Q: What is the target?

A: Acylphosphatase, a small enzyme that hydrolyses acyl phosphates.

Q: Here is the target sequence: MKRVRVFVQGRVQGVFFRAHTRQAALGFNVHGWVRNLPDGRVEALFEGKQRNVEAMVDWCRRGPSHAVVEQLTVLDEPCTGEVADFIIRYE

And here is the starting design, a 90-residue minibinder: MMSLKEKMEYQIKNYQEDELTETIKDLDRKTLVEAFKVSLKAMGFTDDEIEKLVKDYSNESLAMSIAEGLEDAYVAGKFKVLNKVIKILQ

Predicted complex (target, then binder):
């Protein structure tokens, strides 16, 4: 099991990044959340089987078709197993 | 009975992004495009990038993007752009 925190920088808000992230996470059986940050970045948390989490991170490097991903930061975190779904957060 | 402005402000403050989309999606396309442009310019999109998106986006997609931008502006404390977009939509 792997857990990562991801920060996506670029033209990533207003282009449905959060909705596409949730759709991708459900397809990869990855749990966690995604939110828009006040500074214009997208922040996400991915937890699941290592291969699935890695696939999710690779998806974020490209993003949805109208996004422009300029930088992706990935931070490893200890697994908690607490999250069972994938949601969009607002705080 | 709430005005359109009051309804949008309630939905924004209560994180009702889907409901906000439904509230505004039936506004005329000219109004949605104006609000969309202000919202995306505040996010750093160029005029050329915005024009390409307008070409691709349905009224519902414009409304969804505007709703996201309003929520983001509220969370970020960017009330000048928030109020400007609301003024266009009402």
């Amino acid at each position: 099991m792997k857990r990562v925190r991801v920060f996506v920088q670029g033209r990533v808000q207003g282009v449905f990044f959060r909705a596409h992230t949730r759709q991708a996470a459900l397809g990869f059986n990855v749990h966690g959340w995604v939110r828009n940050l006040p500074d214009g970045r997208v922040e996400a948390l991915f937890e699941g089987k290592q291969r699935n989490v890695e696939a999710m991170v690779d998806w974020c490097r490209r993003g949805p078709s109208h996004a422009v991903v300029e930088q992706l930061t990935v931070l490893d975190e200890p697994c908690t197993g607490e999250v069972a779904d994938f949601i969009i957060r607002y705080e | 009975m709430m005005s359109l402005k009051e309804k949008m402000e309630y939905q924004i403050k209560n994180y009702q992004e889907d409901e906000l989309t439904e509230t505004i999606k039936d506004l005329d396309r000219k109004t949605l495009v104006e609000a969309f442009k202000v919202s995306l310019k505040a996010m750093g999109f160029t005029d050329d990038e915005i024009e390409k998106l307008v070409k691709d986006y349905s009224n519902e997609s414009l409304a969804m993007s505007i709703a996201e931008g309003l929520e983001d502006a509220y969370v970020a404390g960017k009330f000048k752009v928030l109020n400007k977009v609301i003024k266009i939509l009402q």

Where do they meet?

A: Mostly on the target's loops, around Q13 to F16, P38, H66 and Y90, with R11 and N36 contributed by strands and R18 by a helix. All the structures and binding outcomes discussed here come from a structure prediction model, and none is measured.

Q: What does Y15K do to the binder?

A: Predicted binding is reduced. Y15 sits in a binder loop and rests against the target's Y90, whereas the lysine variant has no reliable pose. A flexible, charged chain is probably a poor substitute for a ring there. The starting design remains the incumbent, meaning the best so far, on which each new variant is built.

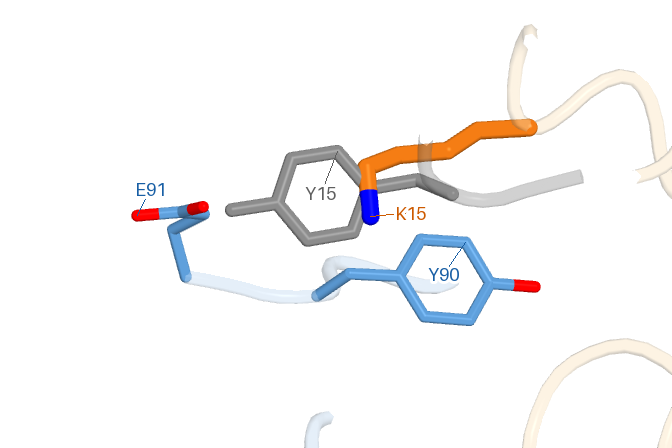
Y15K near target Y90 and E91, with the old side chain gray, the new one orange and target residues blue. Dashes in these pictures mark polar contacts in a single prediction; some don't hold up in repeat predictions, and the text doesn't count them.

Q: And E17W, in the binder's second helix?

A: This swap is predicted to impair binding. E17 forms a salt bridge with target R18, and both touches and hydrogen-bonds to target Y90. Tryptophan has no charge to pair with arginine, which may be why the variant cannot be placed with confidence.

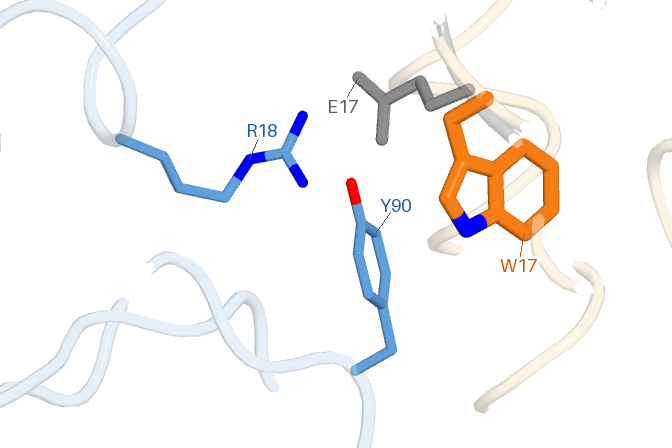
E17W laid onto the earlier design's pose, with target R18 and Y90.

Q: How about E17Y?

A: The predicted effect is again negative, and the pose uncertain. Tyrosine offers a hydroxyl for hydrogen bonding, but that apparently cannot replace the carboxylate facing target R18. The binder keeps E17.

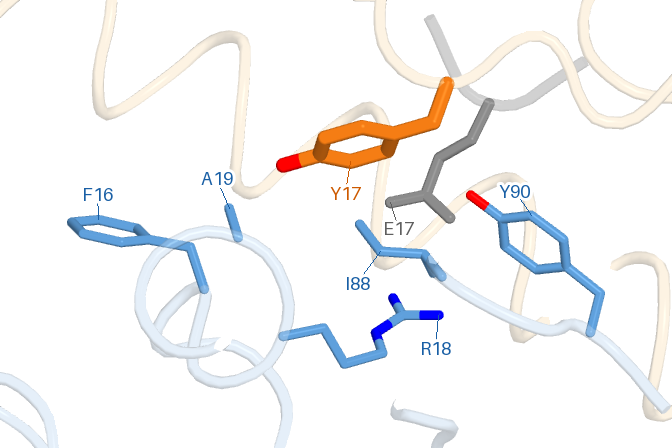
E17Y among target F16, R18, A19, I88 and Y90.

Q: What happens with K78R?

A: Predicted binding is essentially unchanged. This binder loop lysine only grazes target P38, while arginine hydrogen-bonds to that residue's backbone. The added bond brings no evident gain, so the incumbent stands.

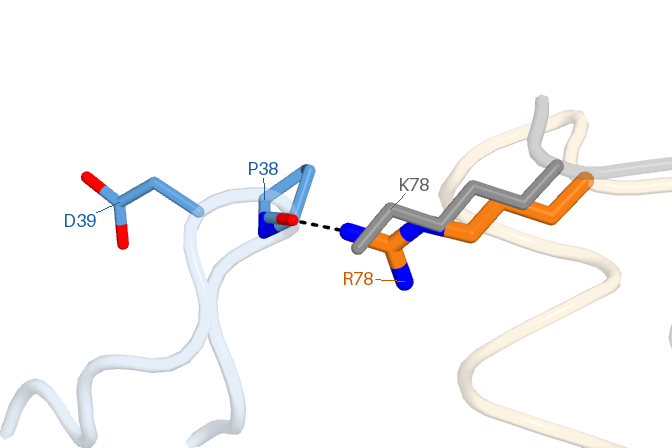
K78R beside target P38 and D39.

Q: What about Y57A, in another binder loop?

A: Predicted binding is reduced, and the swap is dropped. The tyrosine lies against target F16 and H66. Alanine's methyl group is presumably too small to reach those rings, and no dependable pose emerges.

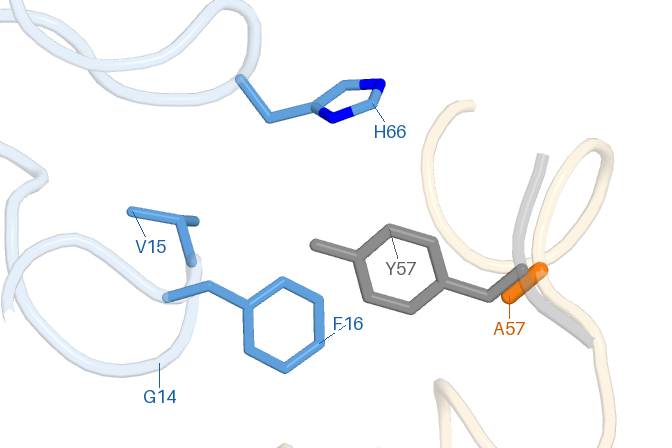
Y57A laid onto the earlier design's pose, with target G14, V15, F16 and H66.

Q: And E68Y, in the binder's fifth helix?

A: It has a negative predicted effect. E68 hydrogen-bonds to the target's G14 backbone and N36, and lies along its R18 in a salt bridge. With tyrosine the binder's placement is uncertain, plausibly because a bulky neutral ring cannot reproduce that polar network. E68 stays.

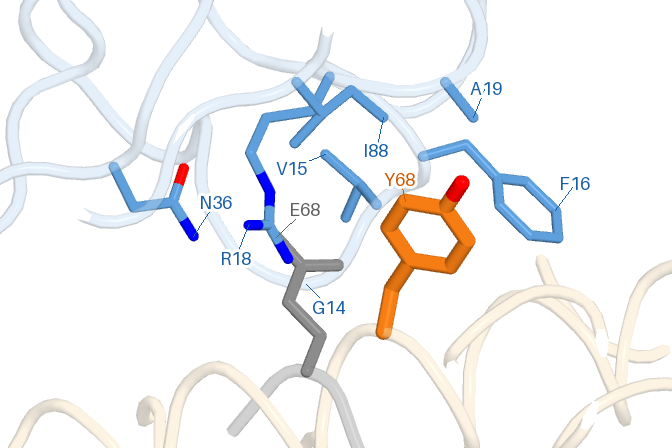
E68Y with target residues including G14, F16, R18 and N36.

Q: What does Y57F give?

A: Predicted binding is greatly improved, and this variant becomes the incumbent. Phenylalanine contacts target F16 and H66 as tyrosine does, while binder G44 loses its backbone hydrogen bond to target R11. Those contacts do not explain the gain. Taken with Y57A, it suggests that the position suits a ring without a hydroxyl, perhaps because that polar group is costly to shield from water.

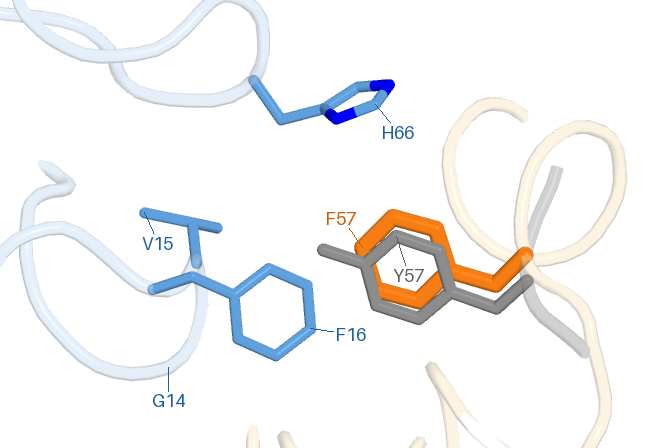
Y57F with target G14, V15, F16 and H66.

Q: How does M64Q fare on that background?

A: It is predicted to impair binding severely, so it is set aside. M64, in the binder's fifth helix, presses on target F16. Glutamine is similar in length but polar, and the variant lacks a trustworthy pose, which suggests that the target's ring needs a nonpolar partner here.

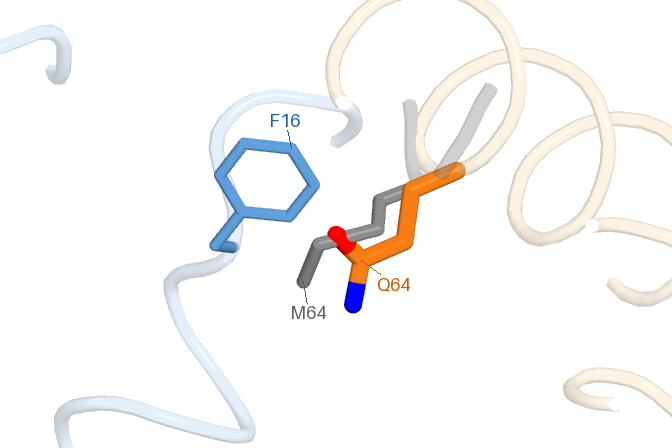
M64Q next to target F16.

Q: And L40R, in the binder's third helix?

A: The predicted effect is strongly negative. Leucine just brushes target G14, whereas arginine settles against it and hydrogen-bonds to its backbone. Binder D72 also gains a salt bridge to target R18. However, binder S65 and E68 lose their own bonds to the G14 backbone, and binder E49 no longer rests on target R11. The arginine seems to displace interactions worth more than it adds, and L40 is kept.

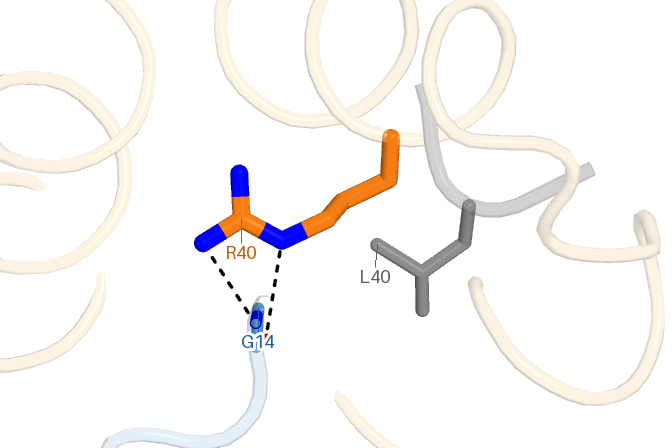
L40R next to target G14.

Q: What about K78Y?

A: Predicted binding is sharply reduced, and the lysine stays. The variant has no reliable pose, which the lysine's faint contact with target P38 does not explain. Since arginine is tolerated in the starting design, this loop may accept a flexible, positive chain more readily than a rigid ring.

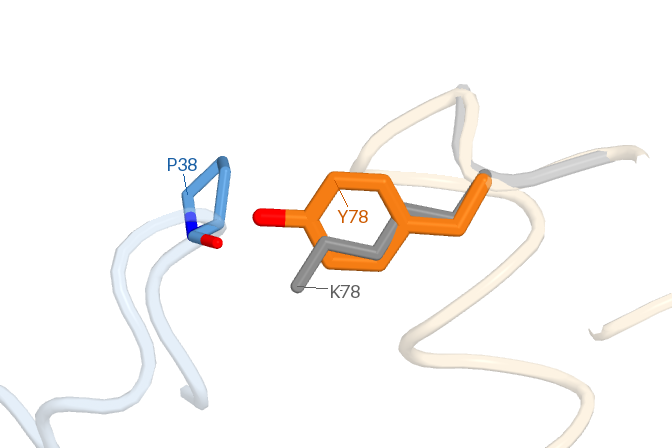
K78Y laid onto the earlier design's pose, with target P38.

Q: What comes of F45N?

A: A large negative effect is predicted, leaving the incumbent in place. From a binder loop, F45 leans on target R11 and V15. The small, polar asparagine probably cannot cover that surface, and the arrangement of the complex becomes uncertain.

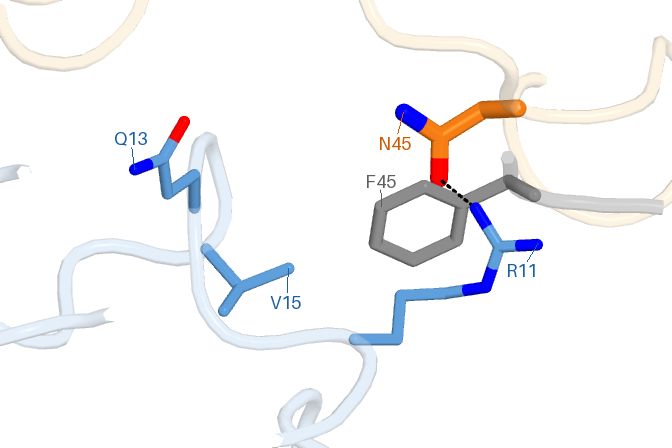
F45N with target R11, Q13 and V15.

Q: And M43G, in the binder's third helix?

A: It leaves predicted binding about the same. Methionine lies across target Q13 and G14, while glycine only skims target R11. Binder E17 also loses its hydrogen bond to target Y90, and binder E71 its contact with that ring. The methionine appears dispensable, but without a gain the swap is not carried forward.

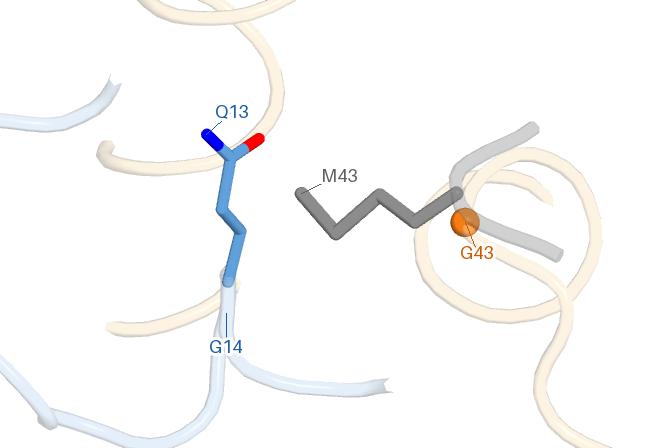
M43G beside target Q13 and G14.

Q: How does E17V compare with the incumbent?

A: Predicted binding is much reduced. Valine touches target Y90 but gives up glutamate's hydrogen bond to it and the salt bridge to target R18. Binder E68 also loses its hold on target G14 and its bond to target N36. New links from binder D72 to target R18 and from binder K78 to the target's P38 backbone evidently do not compensate. Every replacement tried for E17 removes the negative charge, so that charge likely matters, and the glutamate remains.

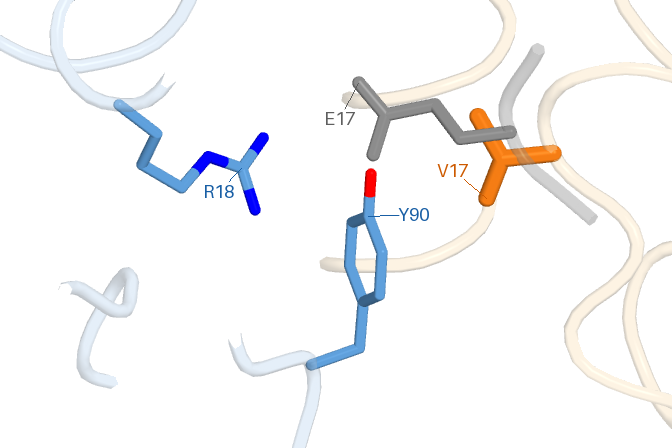
E17V with target R18 and Y90.

Q: What does F45Y do?

A: It is predicted to improve binding, and the variant takes over as incumbent. The ring still rests on target R11 and now hydrogen-bonds to the target's Q13 backbone. It no longer contacts target V15, but binder L53 picks that residue up. Alongside F45N, this suggests that a polar group helps here provided the ring is retained.

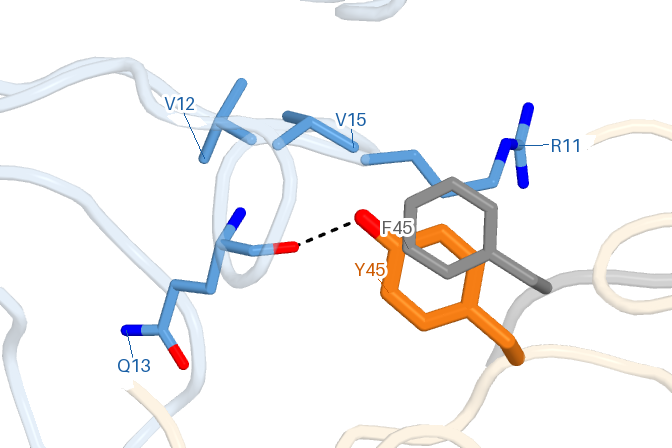
F45Y with target R11, V12, Q13 and V15.

Q: And V75L, in the binder's fifth helix?

A: Predicted binding is practically unchanged. Valine and leucine both sit against target Y90, and the extra carbon seems to add little, so V75 is retained.

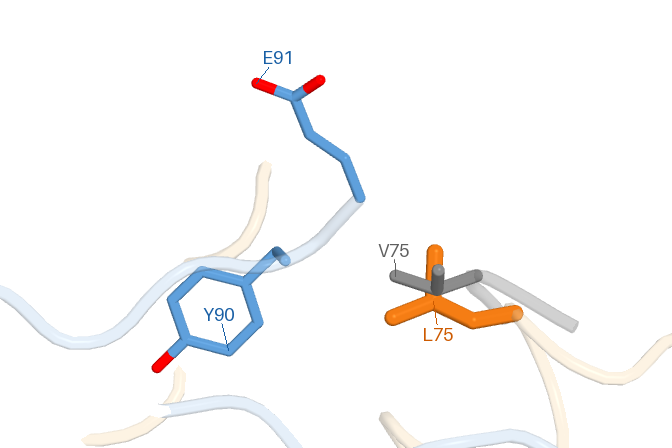
V75L near target Y90 and E91.

Q: What about M43R?

A: The predicted effect is positive, making this the new incumbent. Methionine contacts target Q13 and G14, and arginine keeps only Q13, so the contacts offer no clear reason. As glycine is also tolerated, the benefit may come from something other than packing, such as a charged group suiting a partly exposed position.

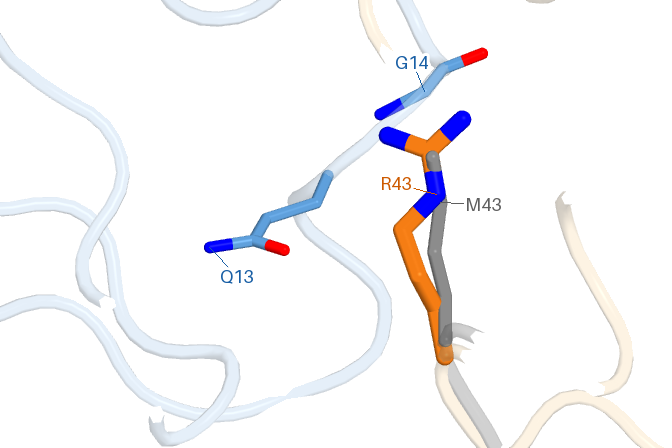
M43R beside target Q13 and G14.

Q: And E71I, in the binder's fifth helix?

A: Predicted binding is improved, and the swap is kept. Isoleucine lies against target Y90 as glutamate does, although binder V75 loses contact with that ring. A branched hydrocarbon is plausibly a better neighbour for an aromatic surface than a carboxylate is.

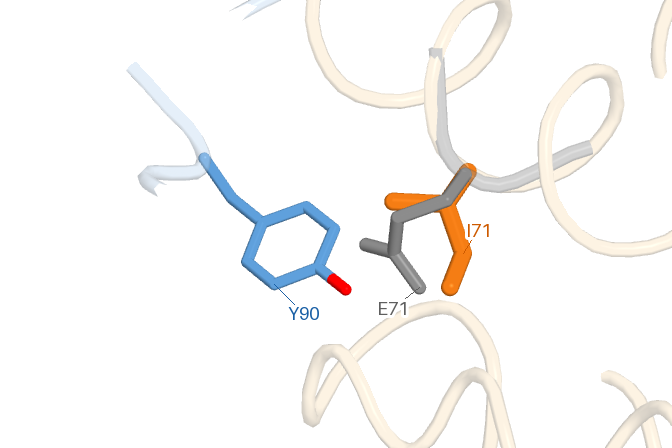
E71I next to target Y90.

Q: Which design is best overall?

A: The one combining Y57F, F45Y, M43R and E71I. Its predicted binding is greatly improved over the start, and its interface is modelled with confidence.

Its sequence is: MMSLKEKMEYQIKNYQEDELTETIKDLDRKTLVEAFKVSLKARGYTDDEIEKLVKDFSNESLAMSIAEGLIDAYVAGKFKVLNKVIKILQ

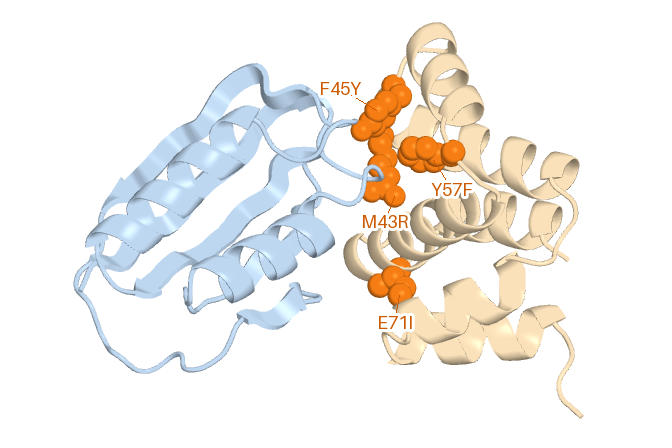
The whole final complex, with the target pale blue, the binder pale orange and side chains that differ from the start as orange spheres.

Q: So what does this target want from a binder?

A: The predictions favor nonpolar cover for the target's F16, supplied by the binder's M64 and F57, with the latter also meeting target H66. Around target Y90 they favor the binder's aromatic Y15 and aliphatic I71. Target R18 is best served by glutamates at binder positions 17 and 68, which also hydrogen-bond to nearby parts of the site. Along target R11 and Q13, the preference is for tyrosine at binder position 45, offering both a ring and a bond to the backbone, and for arginine at 43.

The predictions disfavor removing those acids, trading interface rings for small or charged side chains, and putting polar glutamine at binder position 64. They also argue against tyrosine at 78, and against arginine at 40, where a new bond to target G14 comes at the expense of existing ones.